# Fitting a nanobody to an Actinoplanes response regulator

The surface in question lies on a response regulator from Actinoplanes, where helices and neighboring loops present a mix of hydrophobic and charged side chains. All structures and outcomes here are computed predictions, and none comes from an experiment.

The target, possibly one domain of a larger protein: MADILVAENVLDLQDVLRRLFQRARHEVRVTGNGTDTLEQALEQAPDLLVMNPALPEIDGLEVCRRLRADLRTRDVPILILSVHQYPAEKDAARQAGADEYLGKPFHPAELLSRARVLLARNTG

The starting nanobody: EVQLVESGGGLVQAGGSLRLSCAASGSTFNSLVMRWYRQAPGKQRELVASINIFGETNYVDSVKGRFTISRDNAENTLYLQMNSLKPEDTAVYYCWDLPLSLSTDDYWGQGTQVTVSS

This is the structural model for those sequences.
Amino acid sequence: MADILVAENVLDLQDVLRRLFQRARHEVRVTGNGTDTLEQALEQAPDLLVMNPALPEIDGLEVCRRLRADLRTRDVPILILSVHQYPAEKDAARQAGADEYLGKPFHPAELLSRARVLLARNTG
Amino acid sequence: EVQLVESGGGLVQAGGSLRLSCAASGSTFNSLVMRWYRQAPGKQRELVASINIFGETNYVDSVKGRFTISRDNAENTLYLQMNSLKPEDTAVYYCWDLPLSLSTDDYWGQGTQVTVSS
């Protein structure tokens, strides 16, 4: 049981992501833009942030940078969901502070597996 | 790079039926949300139908009761069954794997032409 923040602006994808993690018995918060994502993460640090890098207002890589700069959220595991698996995009996400990058195409079981690994790292 | 390829279009009389297919080039796909779009000459591309990984579907009002979206994960294929076709359904139909288009490098396939004669 973990608190997962899902940042995704496409509503039907947001709903699917929320329900996938809820079925895995997690508590899920959802946001549709970078401003709300920062506000909710800073108010209560999630156990995992799953985030679309192309969020409106403040983009997801900038969200990563700001969360890493704040002591309250510096250690939040961040999984980036993207449309592509291009090496340059993966490198940019890592440089911004993301822990994992999962590009399409991906199987839902892979998303859940990557999330589980990230959640386990924080128990140490 | 994954490419979605549409097929099954053609010329049909009003009241007729067509079944469109969409396959992912060179890989298995099991996307969270899949969509069909269409674009009529001189108009913007519009959403027609969607299906998510839970099997839940949505349709634009103008096609409800006439079109059925489905997916077959064993065959790695998305379908659009179109019944009771009308001349206003004439368009190029595209499938879409959301969120394939989060960047400026969006790629739409050639689509499949559906022409409904009166």

Numbering is sequential along each chain. Each variant mutates the working design, the best nanobody so far. At first that is the starting sequence, which has no reliably modelled position on the target.

## 1. L32S/R35N/F54L

Predicted binding is reduced by L32S/R35N/F54L. These mutations remove a hydrophobic side chain and a positive charge from CDR1, and an aromatic ring from CDR2. Neither design docks convincingly, so contacts cannot explain the difference, and the starting sequence stays.

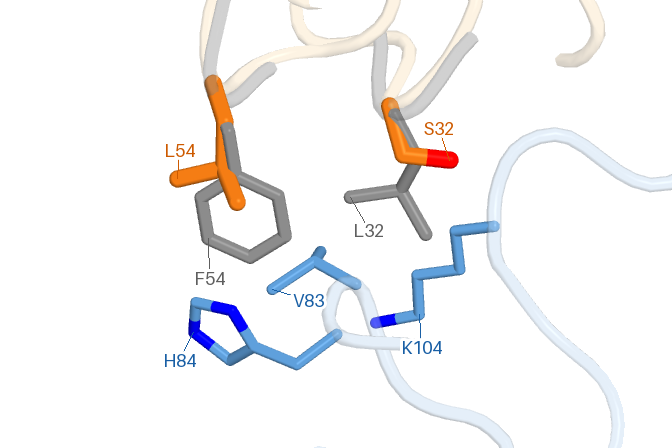
L32S and F54L near target V83, H84 and K104, with the old binder laid onto the new pose, old side chains in gray, new ones in orange and target residues in blue. Each close-up shows one of several predicted models, with close polar atoms joined by dashes; only those that persist from model to model count as bonds in the text.

## 2. L32R/P99L

The L32R/P99L variant underperforms in silico. It adds a charge to CDR1 and replaces a rigid proline in CDR3. Its placement remains uncertain, leaving no structural explanation, and both mutations are dropped.

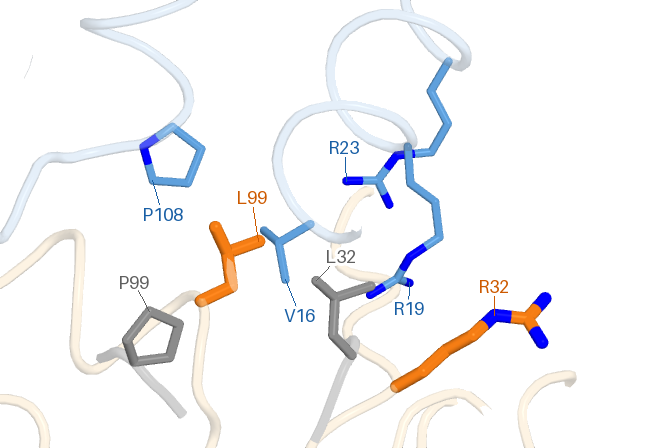
L32R/P99L near target V16, R19, R23 and P108, with the old binder laid onto the new pose.

## 3. L32Y

With L32Y, predicted affinity rises. The nanobody now takes a well-defined position, with Y32 in CDR1 lying against target L13, V16, P105, F106 and P108 and hydrogen bonding to the backbone of target F106. Tyrosine probably suits this hydrophobic patch because it combines a broad ring with a hydroxyl, both of which leucine lacks. This becomes the working design.

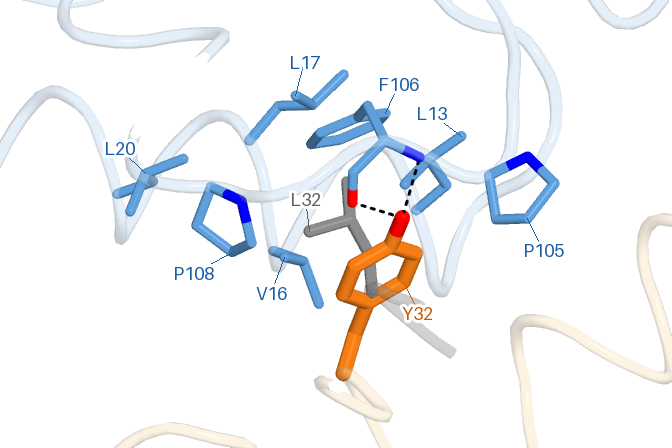
L32Y among target L13, V16, P105, F106 and P108.

## 4. F29R/Y32W/E56V

F29R/Y32W/E56V is predicted to be very harmful. In the working design, F29 rests on target H107, Y32 occupies the hydrophobic patch, and E56 in CDR2 forms a salt bridge with target R19. The variant has no dependable pose and is discarded. Tryptophan is bulkier than tyrosine and valine cannot pair with a charge, but the individual effects are not separated.

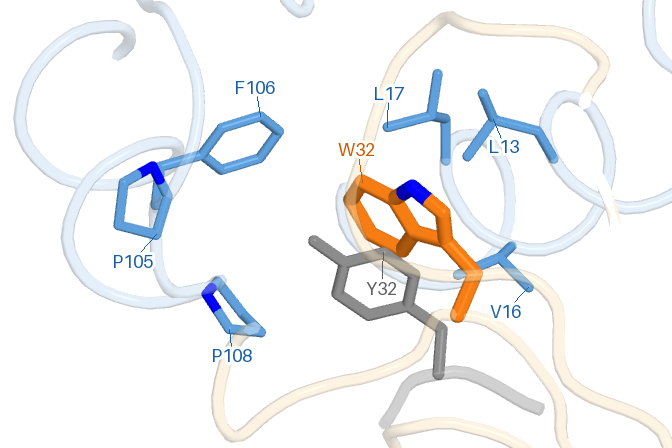
Y32W among target L13, V16, P105, F106 and P108.

## 5. Y32R/L102E

Predicted affinity falls steeply with Y32R/L102E. Charges replace both the Y32 ring and L102, a CDR3 residue that grazes target V10, L13 and V83, and the nanobody can no longer be placed reliably. The cost of burying charge against nonpolar surface is a plausible cause. Neither mutation is kept.

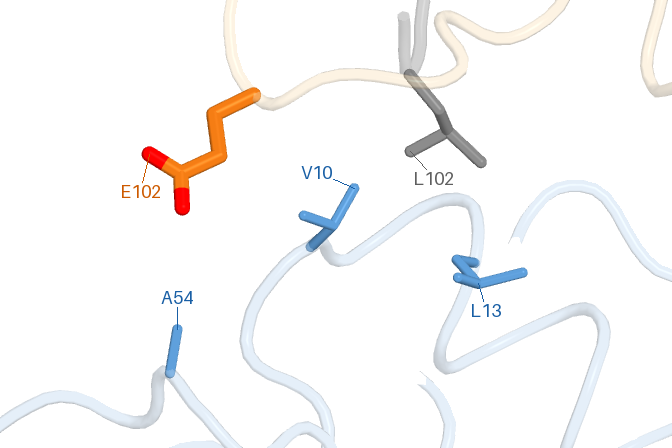
L102E near target V10, L13 and A54, with the variant laid onto the earlier design's pose.

## 6. Y32M

On its own, Y32M reduces predicted binding. Methionine is hydrophobic, but it has neither a flat ring for the patch nor a hydroxyl to offer the backbone of target F106, and the pose becomes uncertain. Together with the original leucine, this suggests that hydrophobicity alone is insufficient here. Y32 stays.

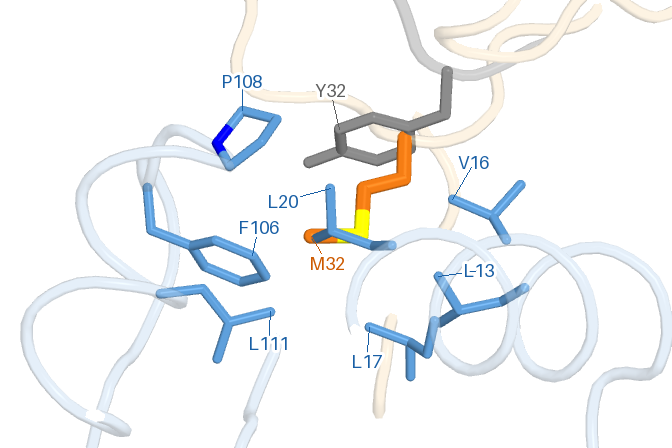
Y32M among target L13, V16, L20, F106 and P108.

## 7. R35D/I53M

R35D/I53M underperforms badly in silico. Beforehand, R35 in CDR1 forms a salt bridge with target D12, and I53 in CDR2 sits against target P108; afterward, no clear binding mode emerges. Putting one aspartate opposite another may cause repulsion, although this pair does not isolate that effect. The working design stands.

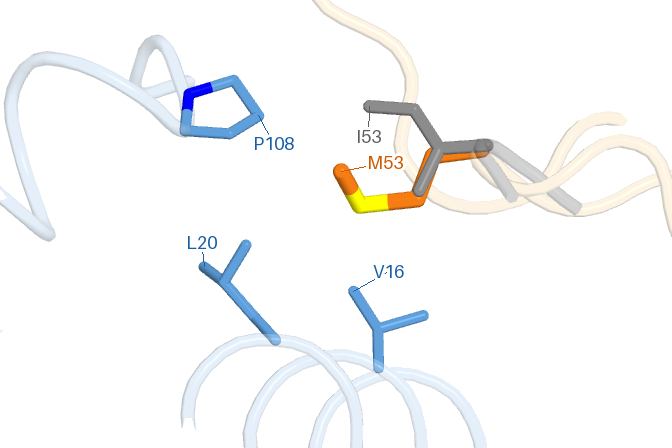
I53M near target V16, L20 and P108.

## 8. N30R/L102V

Predicted binding is greatly reduced by N30R/L102V. Both original residues make only glancing contacts, N30 in CDR1 with target H107 and P108, and L102 with target V10, L13 and V83. Yet the variant loses its defined pose and is set aside. Such light contacts do not readily explain so large a loss.

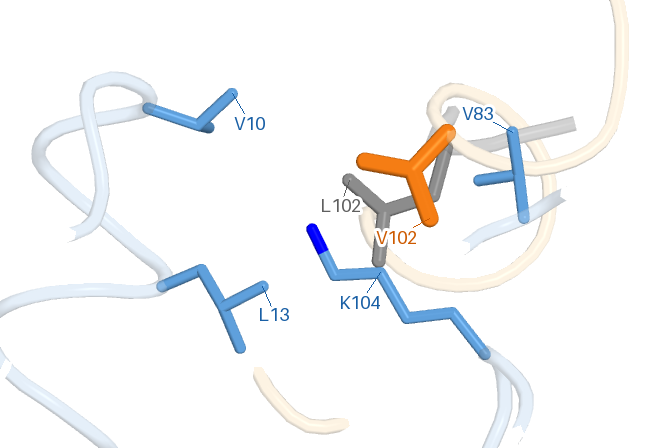
L102V near target V10, L13, V83 and K104.

## 9. N30V/P99S

The N30V/P99S pair is predicted to be helpful. Where N30 only brushes target H107 and P108, V30 packs against H107. In CDR3, S99 keeps the contact that proline makes with target P105. A compact nonpolar side chain may fit the histidine ring better, while serine may let the loop relax. Both enter the working design, and neither can take sole credit.

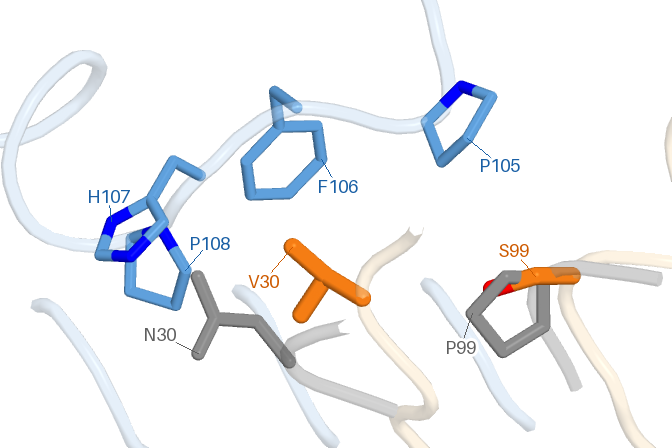
N30V/P99S beside target P105, F106, H107 and P108.

## 10. V30Y/Y32V/F54T

With V30Y/Y32V/F54T, predicted affinity falls sharply. The mutations enlarge the residue on target H107, remove the Y32 ring and hydroxyl, and shorten F54, which lies across target R19, L20 and R23. No trustworthy pose remains. Small branched side chains probably cannot cover what two aromatic rings do, and the variant is dropped.

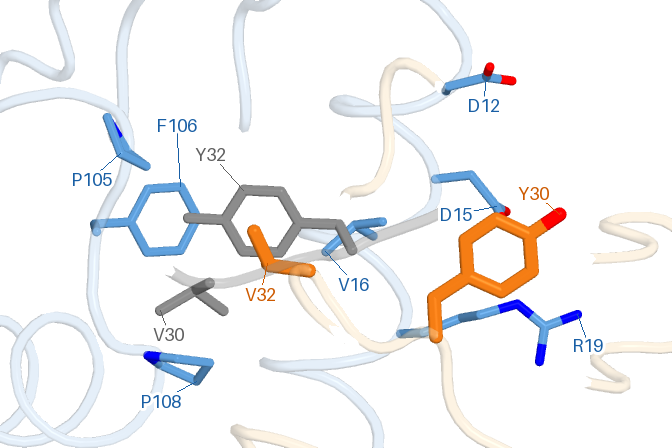
V30Y and Y32V with target D12, V16, R19, P105, F106 and P108.

## 11. L102E

L102E alone is predicted to be harmful. In the working design, L102 now packs against target V10 and L13. Glutamate instead contacts target V83 and K104, forming a salt bridge with the lysine, but also comes close to the like charge of target E8. Repulsion and lost hydrophobic packing appear to outweigh the new bridge, so leucine stays.

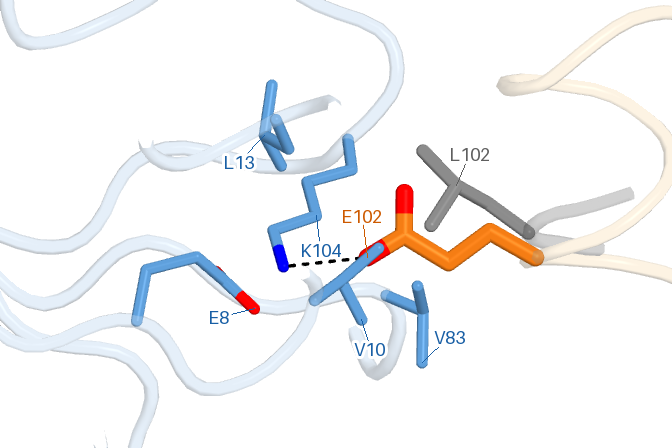
L102E among target E8, V10, L13, V83 and K104.

## 12. V30E/S99G

V30E/S99G strongly reduces predicted binding. E30 still lies on target H107, but G99 gives up serine's contact with target P105, and binder Y32 loses its packing on target L13. A more flexible CDR3 or the added charge could be unsettling the neighboring interface. V30 and S99 are retained.

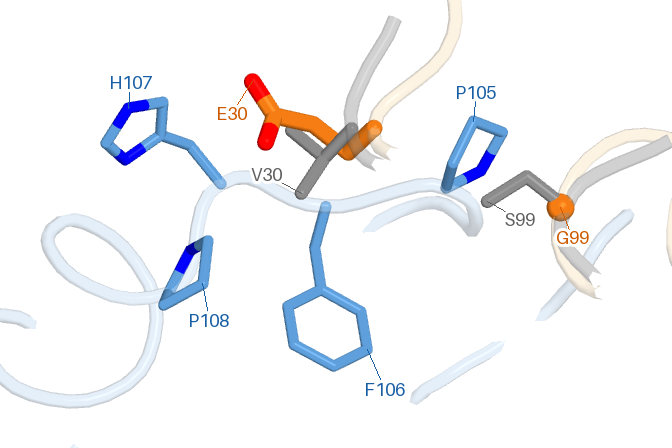
V30E/S99G beside target P105, F106, H107 and P108.

## 13. V33Y/F54D

In silico, V33Y/F54D underperforms by a wide margin. V33 in CDR1 only skims target V16, while F54 covers target R19, L20 and R23; once they are mutated, the model cannot settle on a placement. Aspartate might seem a natural partner for two arginines, but it cannot replace a ring's nonpolar packing, and tyrosine may crowd position 33. Neither is carried forward.

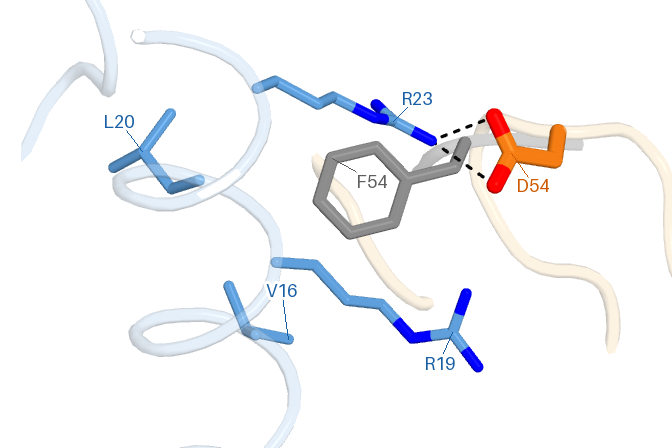
F54D near target V16, R19, L20 and R23.

## 14. I53L

Predicted binding is essentially unchanged by I53L. Isoleucine at this stage makes only faint contact with target P108, whereas leucine leans on target V16. Exchanging one hydrophobic contact for another seems to bring no net benefit, and the working design keeps I53.

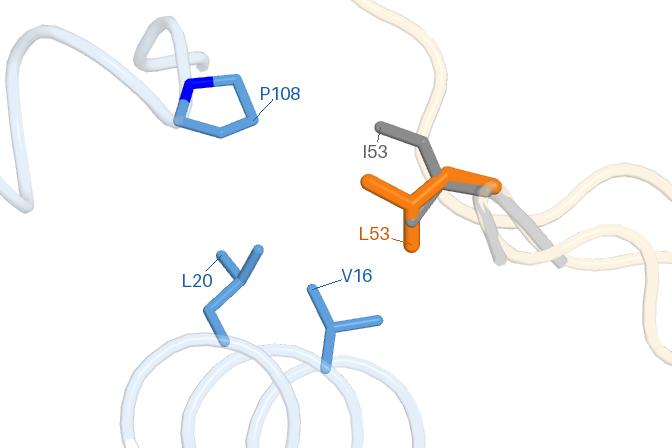
I53L near target V16, L20 and P108.

## 15. V33I/I53M/T104S

V33I/I53M/T104S outperforms the working design in silico. I33 packs against target D12 and V16, where valine scarcely reaches V16, and M53 trades a faint contact with target P108 for packing on target L20. Binder position 104 in CDR3 has no lasting contact before or after, and Y32 loses its packing on target L13.

Fuller hydrophobic packing is a likely reason for the gain, though no mutation is isolated. All three are kept. Since I53M is accommodated here, R35D becomes the stronger suspect in variant 7.

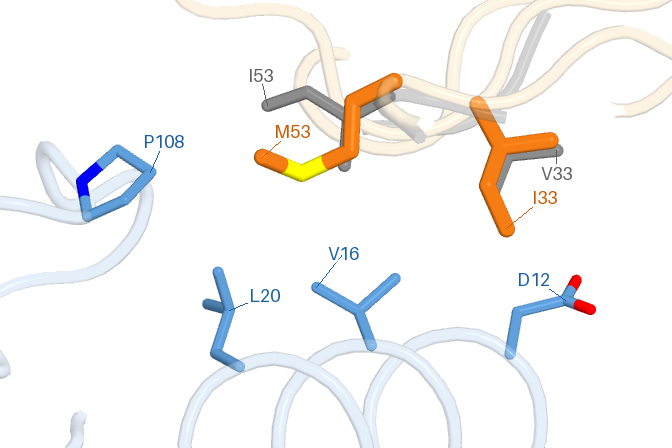
V33I and I53M near target D12, V16, L20 and P108.

## 16. E56D

E56D is predicted to be harmless, with no clear gain. The shorter aspartate preserves the salt bridge with target R19, which suggests that either acidic side chain can reach this flexible arginine. E56 remains in the working design.

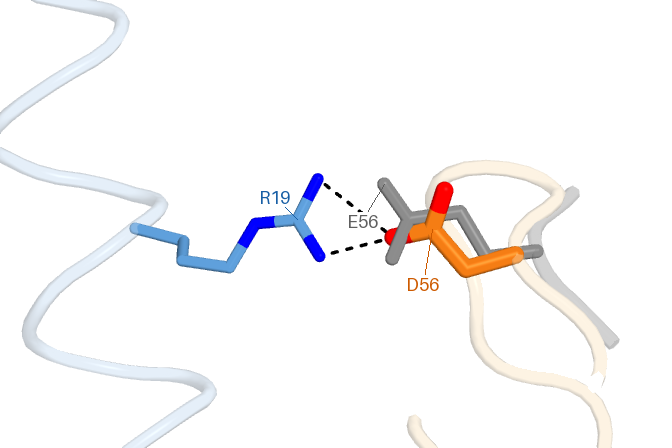
E56D beside target R19.

## 17. S31Y/T57I

Predicted binding is improved by S31Y/T57I. Neither position 31 in CDR1 nor position 57 in CDR2 contacts the target consistently, before or after. Elsewhere, binder V30 gains packing on target P105, and binder F54 on target V16. The effect may be indirect, through the shape of the two loops. Both mutations join the working design.

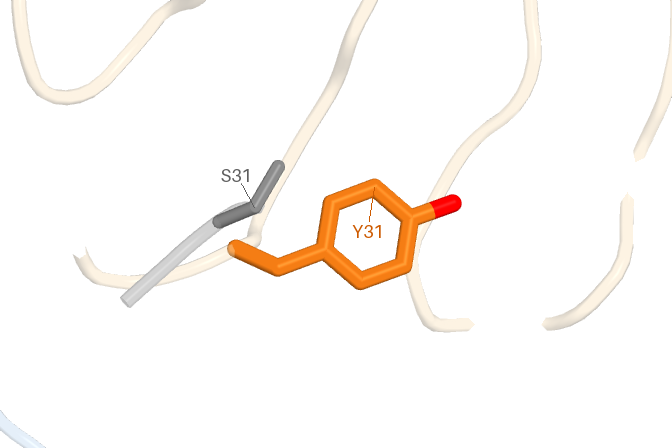
S31Y, with no target residue close enough to be drawn.

## 18. Y31S/I33V

Predicted affinity falls with Y31S/I33V, which restores two starting residues. The packing of I33 on target D12 and V16 shrinks to a light touch on V16. Binder V30 also loses target P105, and binder F54 loses target V16. This suggests that Y31, I33 or both help support the neighboring contacts, and the working design keeps them.

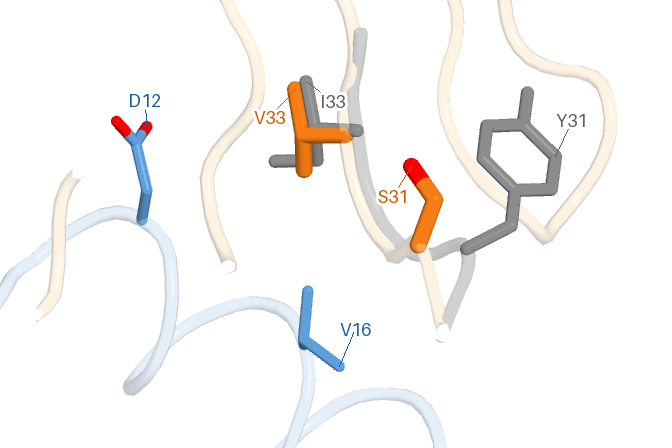
Y31S/I33V with target D12 and V16.

## The resulting design

The best design overall is variant 17, which carries N30V/S31Y/L32Y/V33I/I53M/T57I/P99S/T104S. Its predicted binding is far better than that of the starting nanobody, and its interface is modelled with confidence.

Its sequence: EVQLVESGGGLVQAGGSLRLSCAASGSTFVYYIMRWYRQAPGKQRELVASINMFGEINYVDSVKGRFTISRDNAENTLYLQMNSLKPEDTAVYYCWDLSLSLSSDDYWGQGTQVTVSS

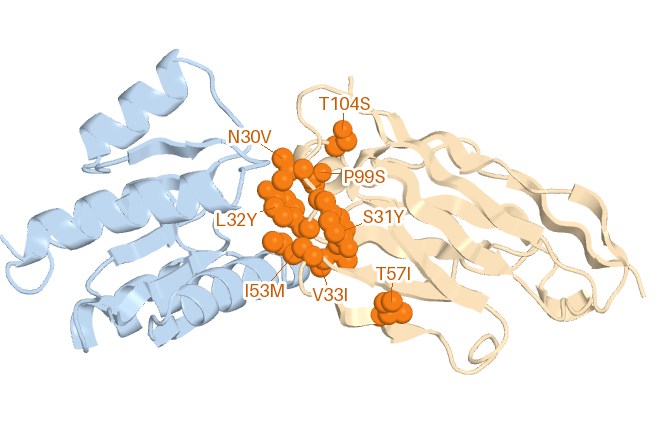
The whole final complex, with the target in pale blue, the binder in pale orange and side chains that differ from the start as orange spheres.

## What this target wants from a binder

The predictions most clearly favor tyrosine at binder position 32, packed against target V16, P105 and F106 and hydrogen bonded to the F106 backbone. Around it, they favor nonpolar side chains: V30 on target P105 and H107, I33 on target D12 and V16, and aromatic F54 across target V16, R19, L20 and R23. Position 53 accepts several hydrophobic residues, with methionine resting on target P108 in the final model. From CDR3, L98 covers target D12 and L13, L102 also meets L13, and S99 lies against target P105.

Two modelled salt bridges complete the interface, favoring a positive residue at binder position 35 for target D12 and either acid at position 56 for target R19. Y31 and I57 are favored as a pair despite making no steady contact.

The predictions argue against replacing Y32, even with hydrophobic methionine, and against glutamate at position 102, near target E8. Variants that remove the F54 ring, reverse the R35 charge, add a charge at position 30 or put glycine at position 99 also fare poorly in silico, although that evidence comes only from combined mutations.